Researcher: The target is 5-oxoprolinase subunit B from Bacillus subtilis. Its site combines strands and loops rich in aromatic residues and prolines.

Target sequence: MTVRYQIEQLGDSAMMIRFGEEINEQVNGIVHAAAAYIEEQPFPGFIECIPAFTSLTVFYDMYEVYKHLPQGISSPFESVKRDVEERLAEIAEDYEVNRRIVEIPVCYGGEFGPDLEEVAKINQLSPEEVIDIHTNGEYVVYMLGFAPGFPFLGGMSKRIAAPRKSSPRPSIPAGSVGIAGLQTGVYPISTPGGWQLIGKTPLALFRPQENPPTLLRAGDIVKFVRISEKDYHAYKEESN

Starting minibinder: MEEFMKKLPKHDQQKFAIRFDALDAKYFDKGMELIDKGGYSRSEFRRLGKQFNAEFDELIKKFQ

The two are predicted to dock like this:
């Protein structure tokens, strides 16, 4: 397996490793794997890695790097670049996306997803087709948002895209699964909102008494799994 | 939030929902732009969060 990337110098004390231009699960998995490799065995002068969708920014202390230059290398940037390239080669040989898969059970439609039929209508699909497309997706958690535990997810099919409602609901129940534009997500707490609601999960995404208090974390892969209303209530009874 | 919403008159609940959804959309878009850009720092994302919280606090004040 070949890992494709470009390394760009960012001033004296950082570099950006670009793995691709389009967001996809494999590229994002490589970004997190690269970050983990460097963080587990940092080179002299390493400060931190900042992962993004398709790139990784590596910060280092150029003076500390300079103090440890290998023979034949005259710049801190080239020293770090070589080290990074060696680690990326190791990832390509033993590549395994070591990402947690989190299955989120969802009851779709009806009172659980009152906008499912509208999303279907907008896209000239049946409600069942919307559910099939949504559950077949693999969704990367890029970041947790500003509301506690509200995830920034990537990977939703544009075939089920829908605009925000023009008249937002004053109260959306926690656990509501929605679509807004090209995005899907789960409301971790009850808030107002204009997302199209297609289903509801019985899982609590935000549990303030737990450590960590959020079910999801950056780098997770989310799979939505359809459940019956009976199963939804069974989950709620057990977790309450 | 839920307690705050219940204390509002019903017509103010809808007004608040419209304004909150617009605020949410604004900062969700900014967050996605920062993520798509690549090379963002955690301090940049935290700064967006602080800006969101400041605007949210101002919104709450308008309905008190």
């Amino acid at each position: 397996m070949t890992v494709r990337y470009q390394i760009e110098q960012l001033g004296d004390s950082a570099m950006m490793i670009r793995f691709g231009e389009e967001i996809n699960e494999q590229v994002n998995g490589i970004v997190h794997a690269a970050a983990a490799y460097i963080e587990e065995q940092p080179f002299p002068g390493f400060i931190e890695c900042i992962p993004a969708f398709t790139s990784l920014t590596v910060f280092y202390d150029m003076y500390e790097v300079y103090k440890h230059l290998p023979q034949g290398i005259s710049s801190p940037f080239e020293s770090v670049k070589r080290d990074v390239e060696e680690r990326l080669a190791e990832i390509a040989e033993d590549y395994e996306v070591n990402r947690r898969i989190v299955e989120i059970p969802v009851c779709y439609g009806g009172e659980f997803g009152p906008d499912l039929e509208e999303v279907a209508k907008i896209n000239q699909l049946s409600p069942e087709e919307v559910i099939d497309i949504h559950t077949n997706g693999e969704y990367v958690v890029y970041m947790l948002g500003f509301a506690p535990g509200f995830p920034f997810l990537g990977g939703m099919s544009k075939r089920i895209a829908a605009p925000r409602k023009s008249s937002p609901r004053p109260s959306i129940p926690a656990g509501s699964v929605g679509i807004a534009g090209l995005q899907t997500g789960v409301y971790p707490i009850s808030t107002p909102g204009g997302w199209q609601l297609i289903g509801k999960t019985p899982l609590a995404l935000f549990r303030p008494q737990e450590n960590p208090p959020t079910l999801l974390r950056a780098g997770d892969i989310v799979k939505f799994v359809r459940i019956s209303e009976k199963d939804y209530h069974a989950y709620k009874e057990e977790s309450n | 939030m839920e307690e705050f919403m219940k204390k509002l008159p019903k017509h103010d609940q809808q007004k608040f929902a419209i304004r909150f959804d617009a605020l949410d959309a604004k900062y969700f878009d900014k967050g996605m732009e920062l993520i798509d850009k690549g090379g963002y720092s955690r301090s940049e994302f935290r700064r967006l969060g602080k800006q969101f919280n400041a605007e949210f606090d101002e919104l709450i004040k308008k309905f008190q």

Modeller: The structures and binding effects here are computed, so they are plausible estimates rather than measurements. Binder helix 2 runs along the site, supported by the following loop and helix 3.

Researcher: What does D24F/K37R/K50R do?

Modeller: It is predicted to be harmless, but the start remains the best design so far. In helix 2, position 24 trades a salt bridge with target R164 for packing against target F150. Binder D21 also loses its bridge to that arginine, perhaps offsetting the gain. The new arginines make little or no contact.

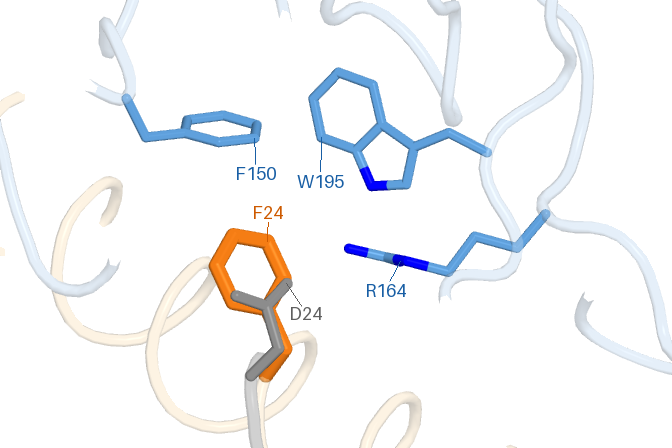
D24F near target F150, R164 and W195, with the old side chain gray, the new orange and target residues blue. In every panel, a dashed line is a polar contact in that particular model; only those that persist from model to model count as bonds in the text.

Researcher: And D36E/K37R?

Modeller: No change in binding is expected, so neither swap stays. Both preserve charge in helix 2, and E36 gives up packing against target I23 to graze target F53.

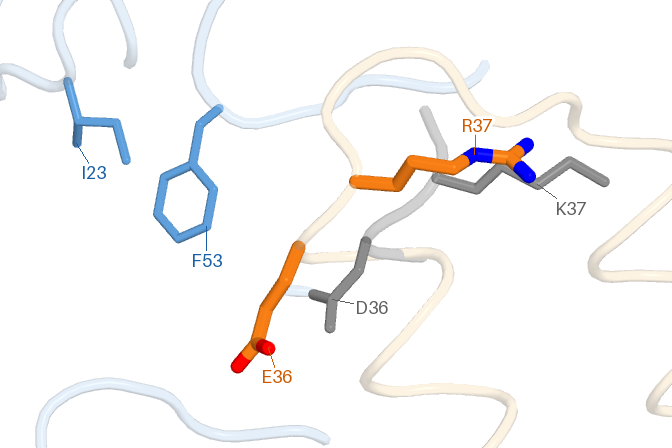
D36E/K37R near target I23 and F53.

Researcher: What about G39R/R42W/L48V?

Modeller: This mutant is predicted to be probably harmful and is dropped. In helix 3, W42 lies against target H32, I50, P51 and M143, while V48 still meets target F146. However, loop residue 39 loses its backbone hydrogen bond to target S55 and brings positive charge near target R18, possibly causing repulsion.

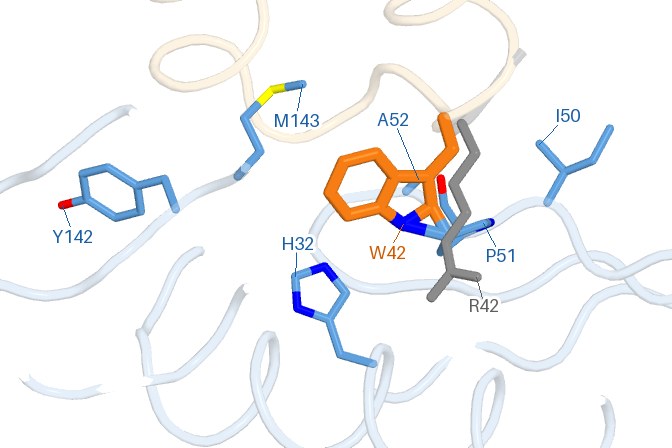
R42W near target H32, I50, P51 and M143, with the old binder overlaid on the new pose.

Researcher: How does D24F/M32L/S41T fare?

Modeller: It is expected to be a stronger binder and becomes the best design so far. F24 meets target F150, L32 in helix 2 adds target F53 to its contacts with F152 and Q183, and loop residue T41 reaches target F59. Nonpolar packing plausibly suits these rings, though no swap is isolated.

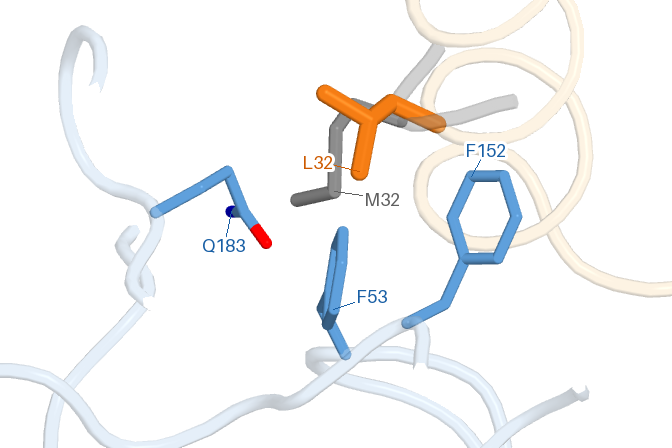
M32L near target F53, F152 and Q183.

Researcher: What does F20Y/R42K do to that design?

Modeller: The pair is predicted to be harmless, without earning a place. Y20 in helix 2 rests against target T191 and P192, as phenylalanine does. K42 stays positive but exchanges a salt bridge with target E48 for contact with target P51.

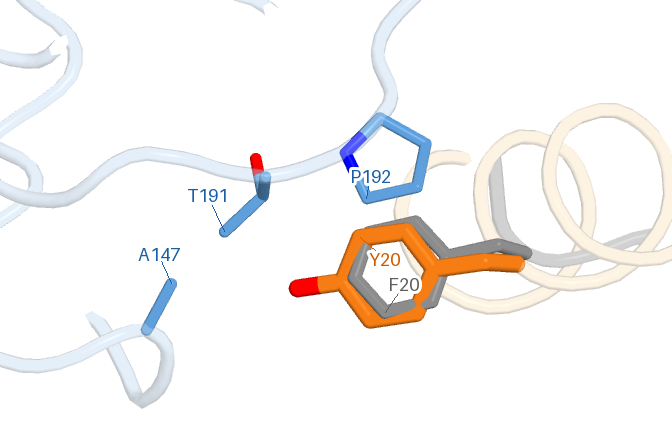
F20Y near target A147, T191 and P192.

Researcher: And F20Y/K37R/R42K?

Modeller: Expected binding is again about the same, and nothing is kept. Y20 preserves the ring's packing, R37 only brushes target E22 and I23, and K42 loses the salt bridge, suggesting that bridge is dispensable.

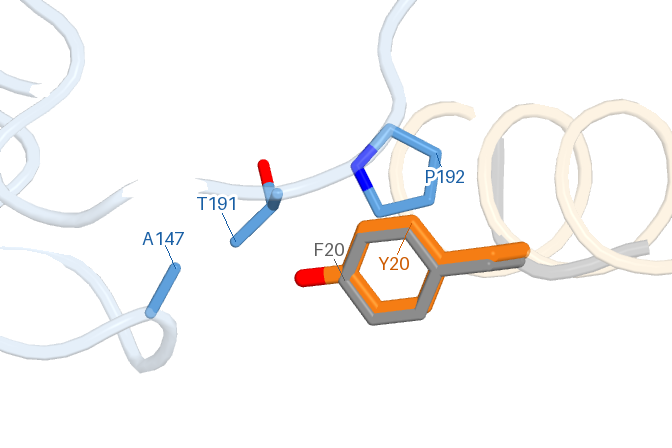
F20Y beside target A147, T191 and P192.

Researcher: What about P9S/S43A?

Modeller: These swaps are predicted to be helpful, giving a new best design so far. Neither loop position 9 nor helix 3 position 43 touches the target consistently, before or after, so contacts do not explain the gain.

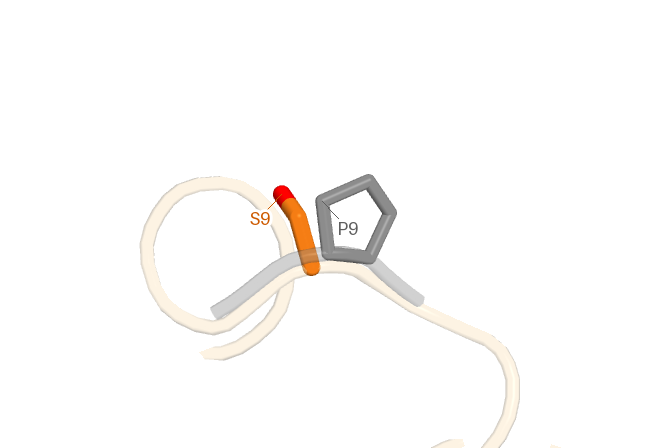
P9S, with no target residue close enough to draw.

Researcher: How about F20Y/A25K?

Modeller: A slightly weaker binder is expected, so it is set aside. Both positions keep their partners, but binder D29 loses its salt bridge to target R164. K25 lies against that arginine, and its positive charge may disturb the pairing.

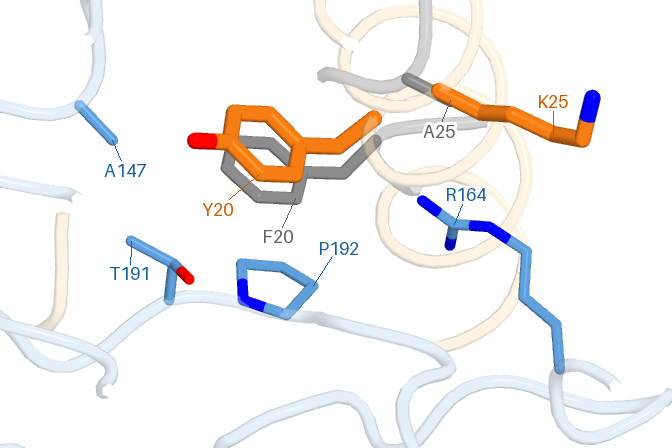
F20Y/A25K near target R164, T191 and P192.

Researcher: And F20Y/D21V/D36M?

Modeller: This helix 2 mutant is predicted to be harmless but is not adopted. V21 loses aspartate's hydrogen bond to the backbone of target G194 and adds packing with target P192, which may compensate. Y20 and M36 keep the existing contacts.

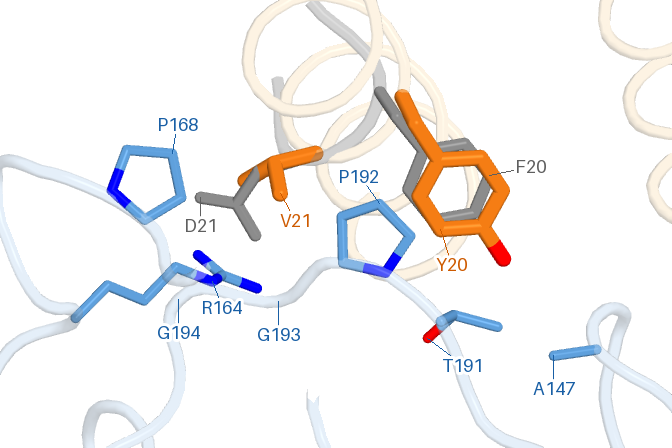
D21V and F20Y near target P168, T191, P192 and G194.

Researcher: What happens with I35Y/R42W?

Modeller: It is predicted to be very harmful and is discarded. The binder cannot be placed reliably, so its new contacts are unknown. I35 in helix 2 normally nestles among target A52, F53, Y142 and F152, where tyrosine may be too large, but R42W also removes a charge.

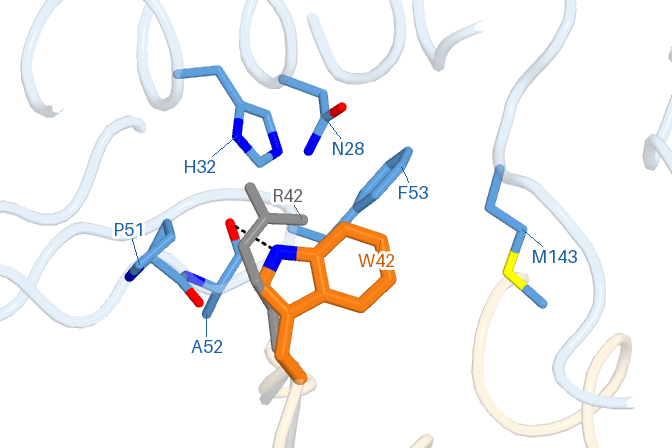
R42W near target H32, P51 and M143, with the old binder overlaid on the new pose.

Researcher: What about F20M/D29Y?

Modeller: Weaker binding is expected, so both are dropped. M20 retains target P192 but loses T191, while Y29 in helix 2 gives up the salt bridge to target R164 and scarcely reaches target A180. Either loss could matter.

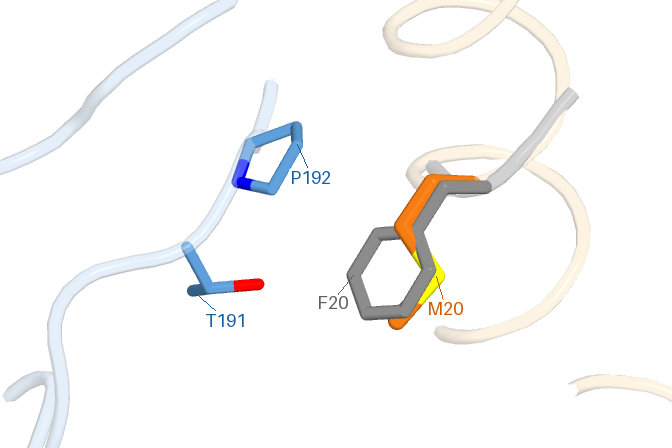
F20M near target T191 and P192.

Researcher: And L32M/K37R/R42Q?

Modeller: The combination is predicted to be harmful and is rejected. M32 keeps leucine's contacts with target F152 and Q183, and R37 makes no lasting contact. Neutral Q42 leaves target E48 and I50 for M143. Lost charge or methionine's different shape may be responsible.

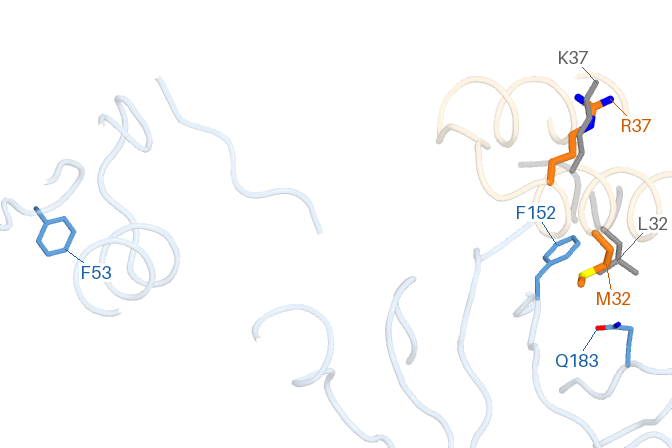
L32M and K37R, shown with target F53, F152 and Q183.

Researcher: How does K37R/R42F fare?

Modeller: It is expected to be a weaker binder and is not kept. F42 still meets target I50 but cannot pair with target E48, and binder I35 loses its hold on target A52 and F53. Since K37R is tolerated elsewhere, R42F is the likelier cause.

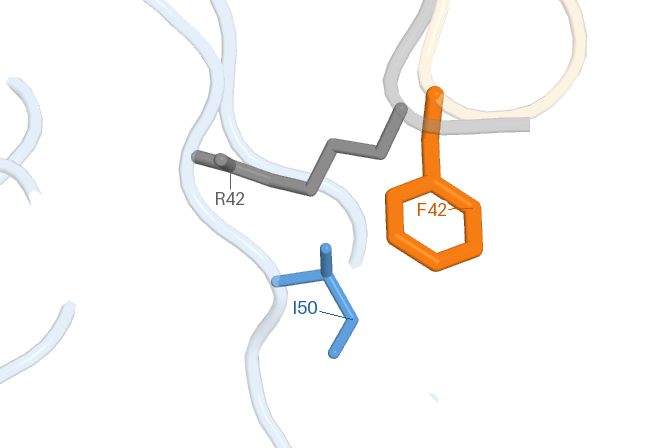
R42F near target I50, with the old binder overlaid on the new pose.

Researcher: What about A17F/F24Y/Y27W?

Modeller: A far weaker binder is expected, and it is discarded. Beforehand, A17 sits against target P170 and P192, F24 against target F150, and Y27 against target F146. Enlarging them together may crowd helix 2's binding face, but there is no dependable placement to confirm it.

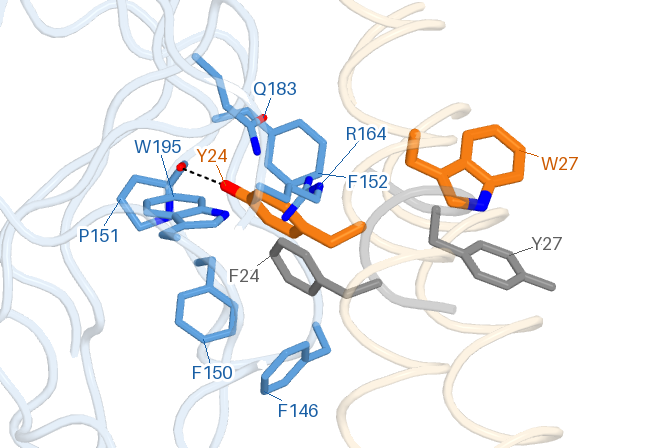
F24Y and Y27W near target F146, F150 and W195.

Researcher: And F20Y/K37R/E44D?

Modeller: This mutant is predicted to be slightly helpful and becomes the best design so far. Y20 keeps target T191 and P192, R37 only skims the surface, and D44 in helix 3 has no stable partner. Binder F24 gains target A147, but it does so in harmless mutants too, leaving the cause unclear.

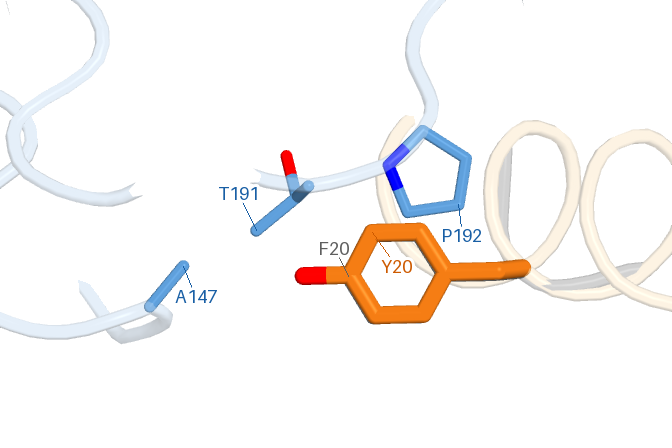
F20Y alongside target A147, T191 and P192.

Researcher: What does A25Q/G31W/F52L do?

Modeller: It is predicted to be very harmful and is rejected. Q25 adds a hydrogen bond to target R164, and L52 in helix 3 still meets target F146. W31 presses against target Y142, M143 and F152 where glycine makes almost no contact. Its bulk may displace helix 2, since binder Q14, F24 and Y27 all lose contacts.

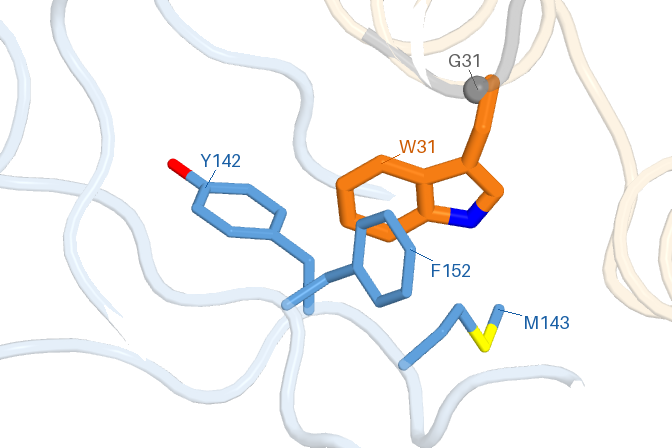
G31W near target Y142, M143 and F152.

Researcher: How about Q14Y/G39N/F45V?

Modeller: Binding is expected to weaken, so none stays. Y14 in helix 2 loses the hydrogen bond to target P168's backbone, N39 loses the loop's hydrogen bond to target T57, and the smaller V45 in helix 3 no longer reaches target F152. Each could contribute.

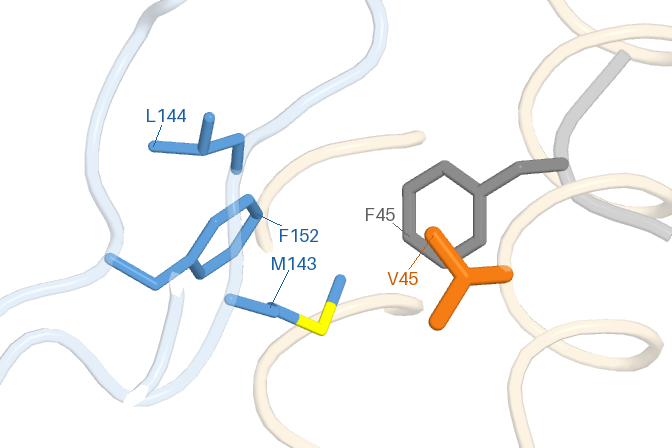
F45V near target M143, L144 and F152.

Researcher: And L32M/R42E?

Modeller: The pair is predicted to be harmful and is dropped. Binder M32 and I35 both lose contact with target F53. E42 replaces the salt bridge partner of target E48 with a like charge, which is plausibly unfavorable.

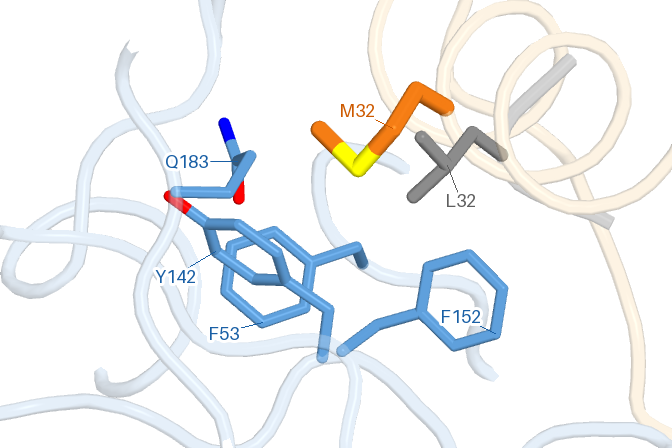
L32M near target F53, F152 and Q183.

Researcher: Which design is best overall?

Modeller: The one carrying P9S/F20Y/D24F/M32L/K37R/S41T/S43A/E44D. It is expected to be a far stronger binder than the start, with a confidently modelled interface.

Its sequence: MEEFMKKLSKHDQQKFAIRYDALFAKYFDKGLELIDRGGYTRADFRRLGKQFNAEFDELIKKFQ

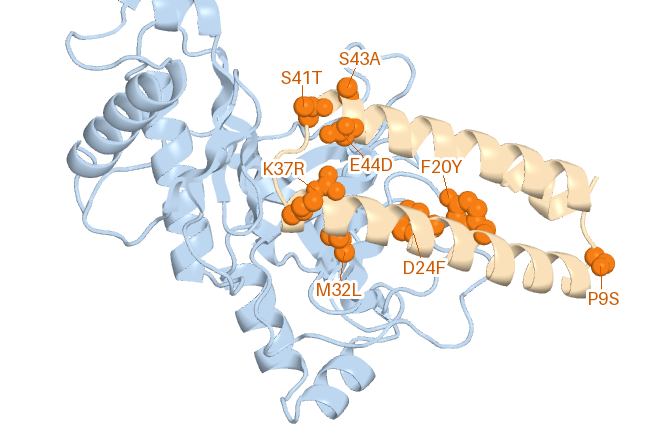
The final complex, with the target pale blue, the binder pale orange and side chains that differ from the start as orange spheres.

Researcher: What does this target want from a binder?

Modeller: The predictions favor a largely hydrophobic helix 2 face, although grouped swaps make individual preferences tentative. That means phenylalanine or tyrosine at 20 against target P192, F24 and F28 against target F150, and branched, nonpolar L32 and I35 against target F53 and F152. Binder Y27 and F52 supply rings for target F146, as F45 does for target M143 and F152.

Around that core, they favor arginine or lysine at 42 near target E48, an acidic residue 29 near target R164, and hydrogen bonding from binder Q14 and the G39 backbone. They favor keeping binder positions 17, 25, 31 and 39 small, and avoiding a bulky ring at 35, loss of the rings at 20 and 45, or a neutral or acidic residue at 42.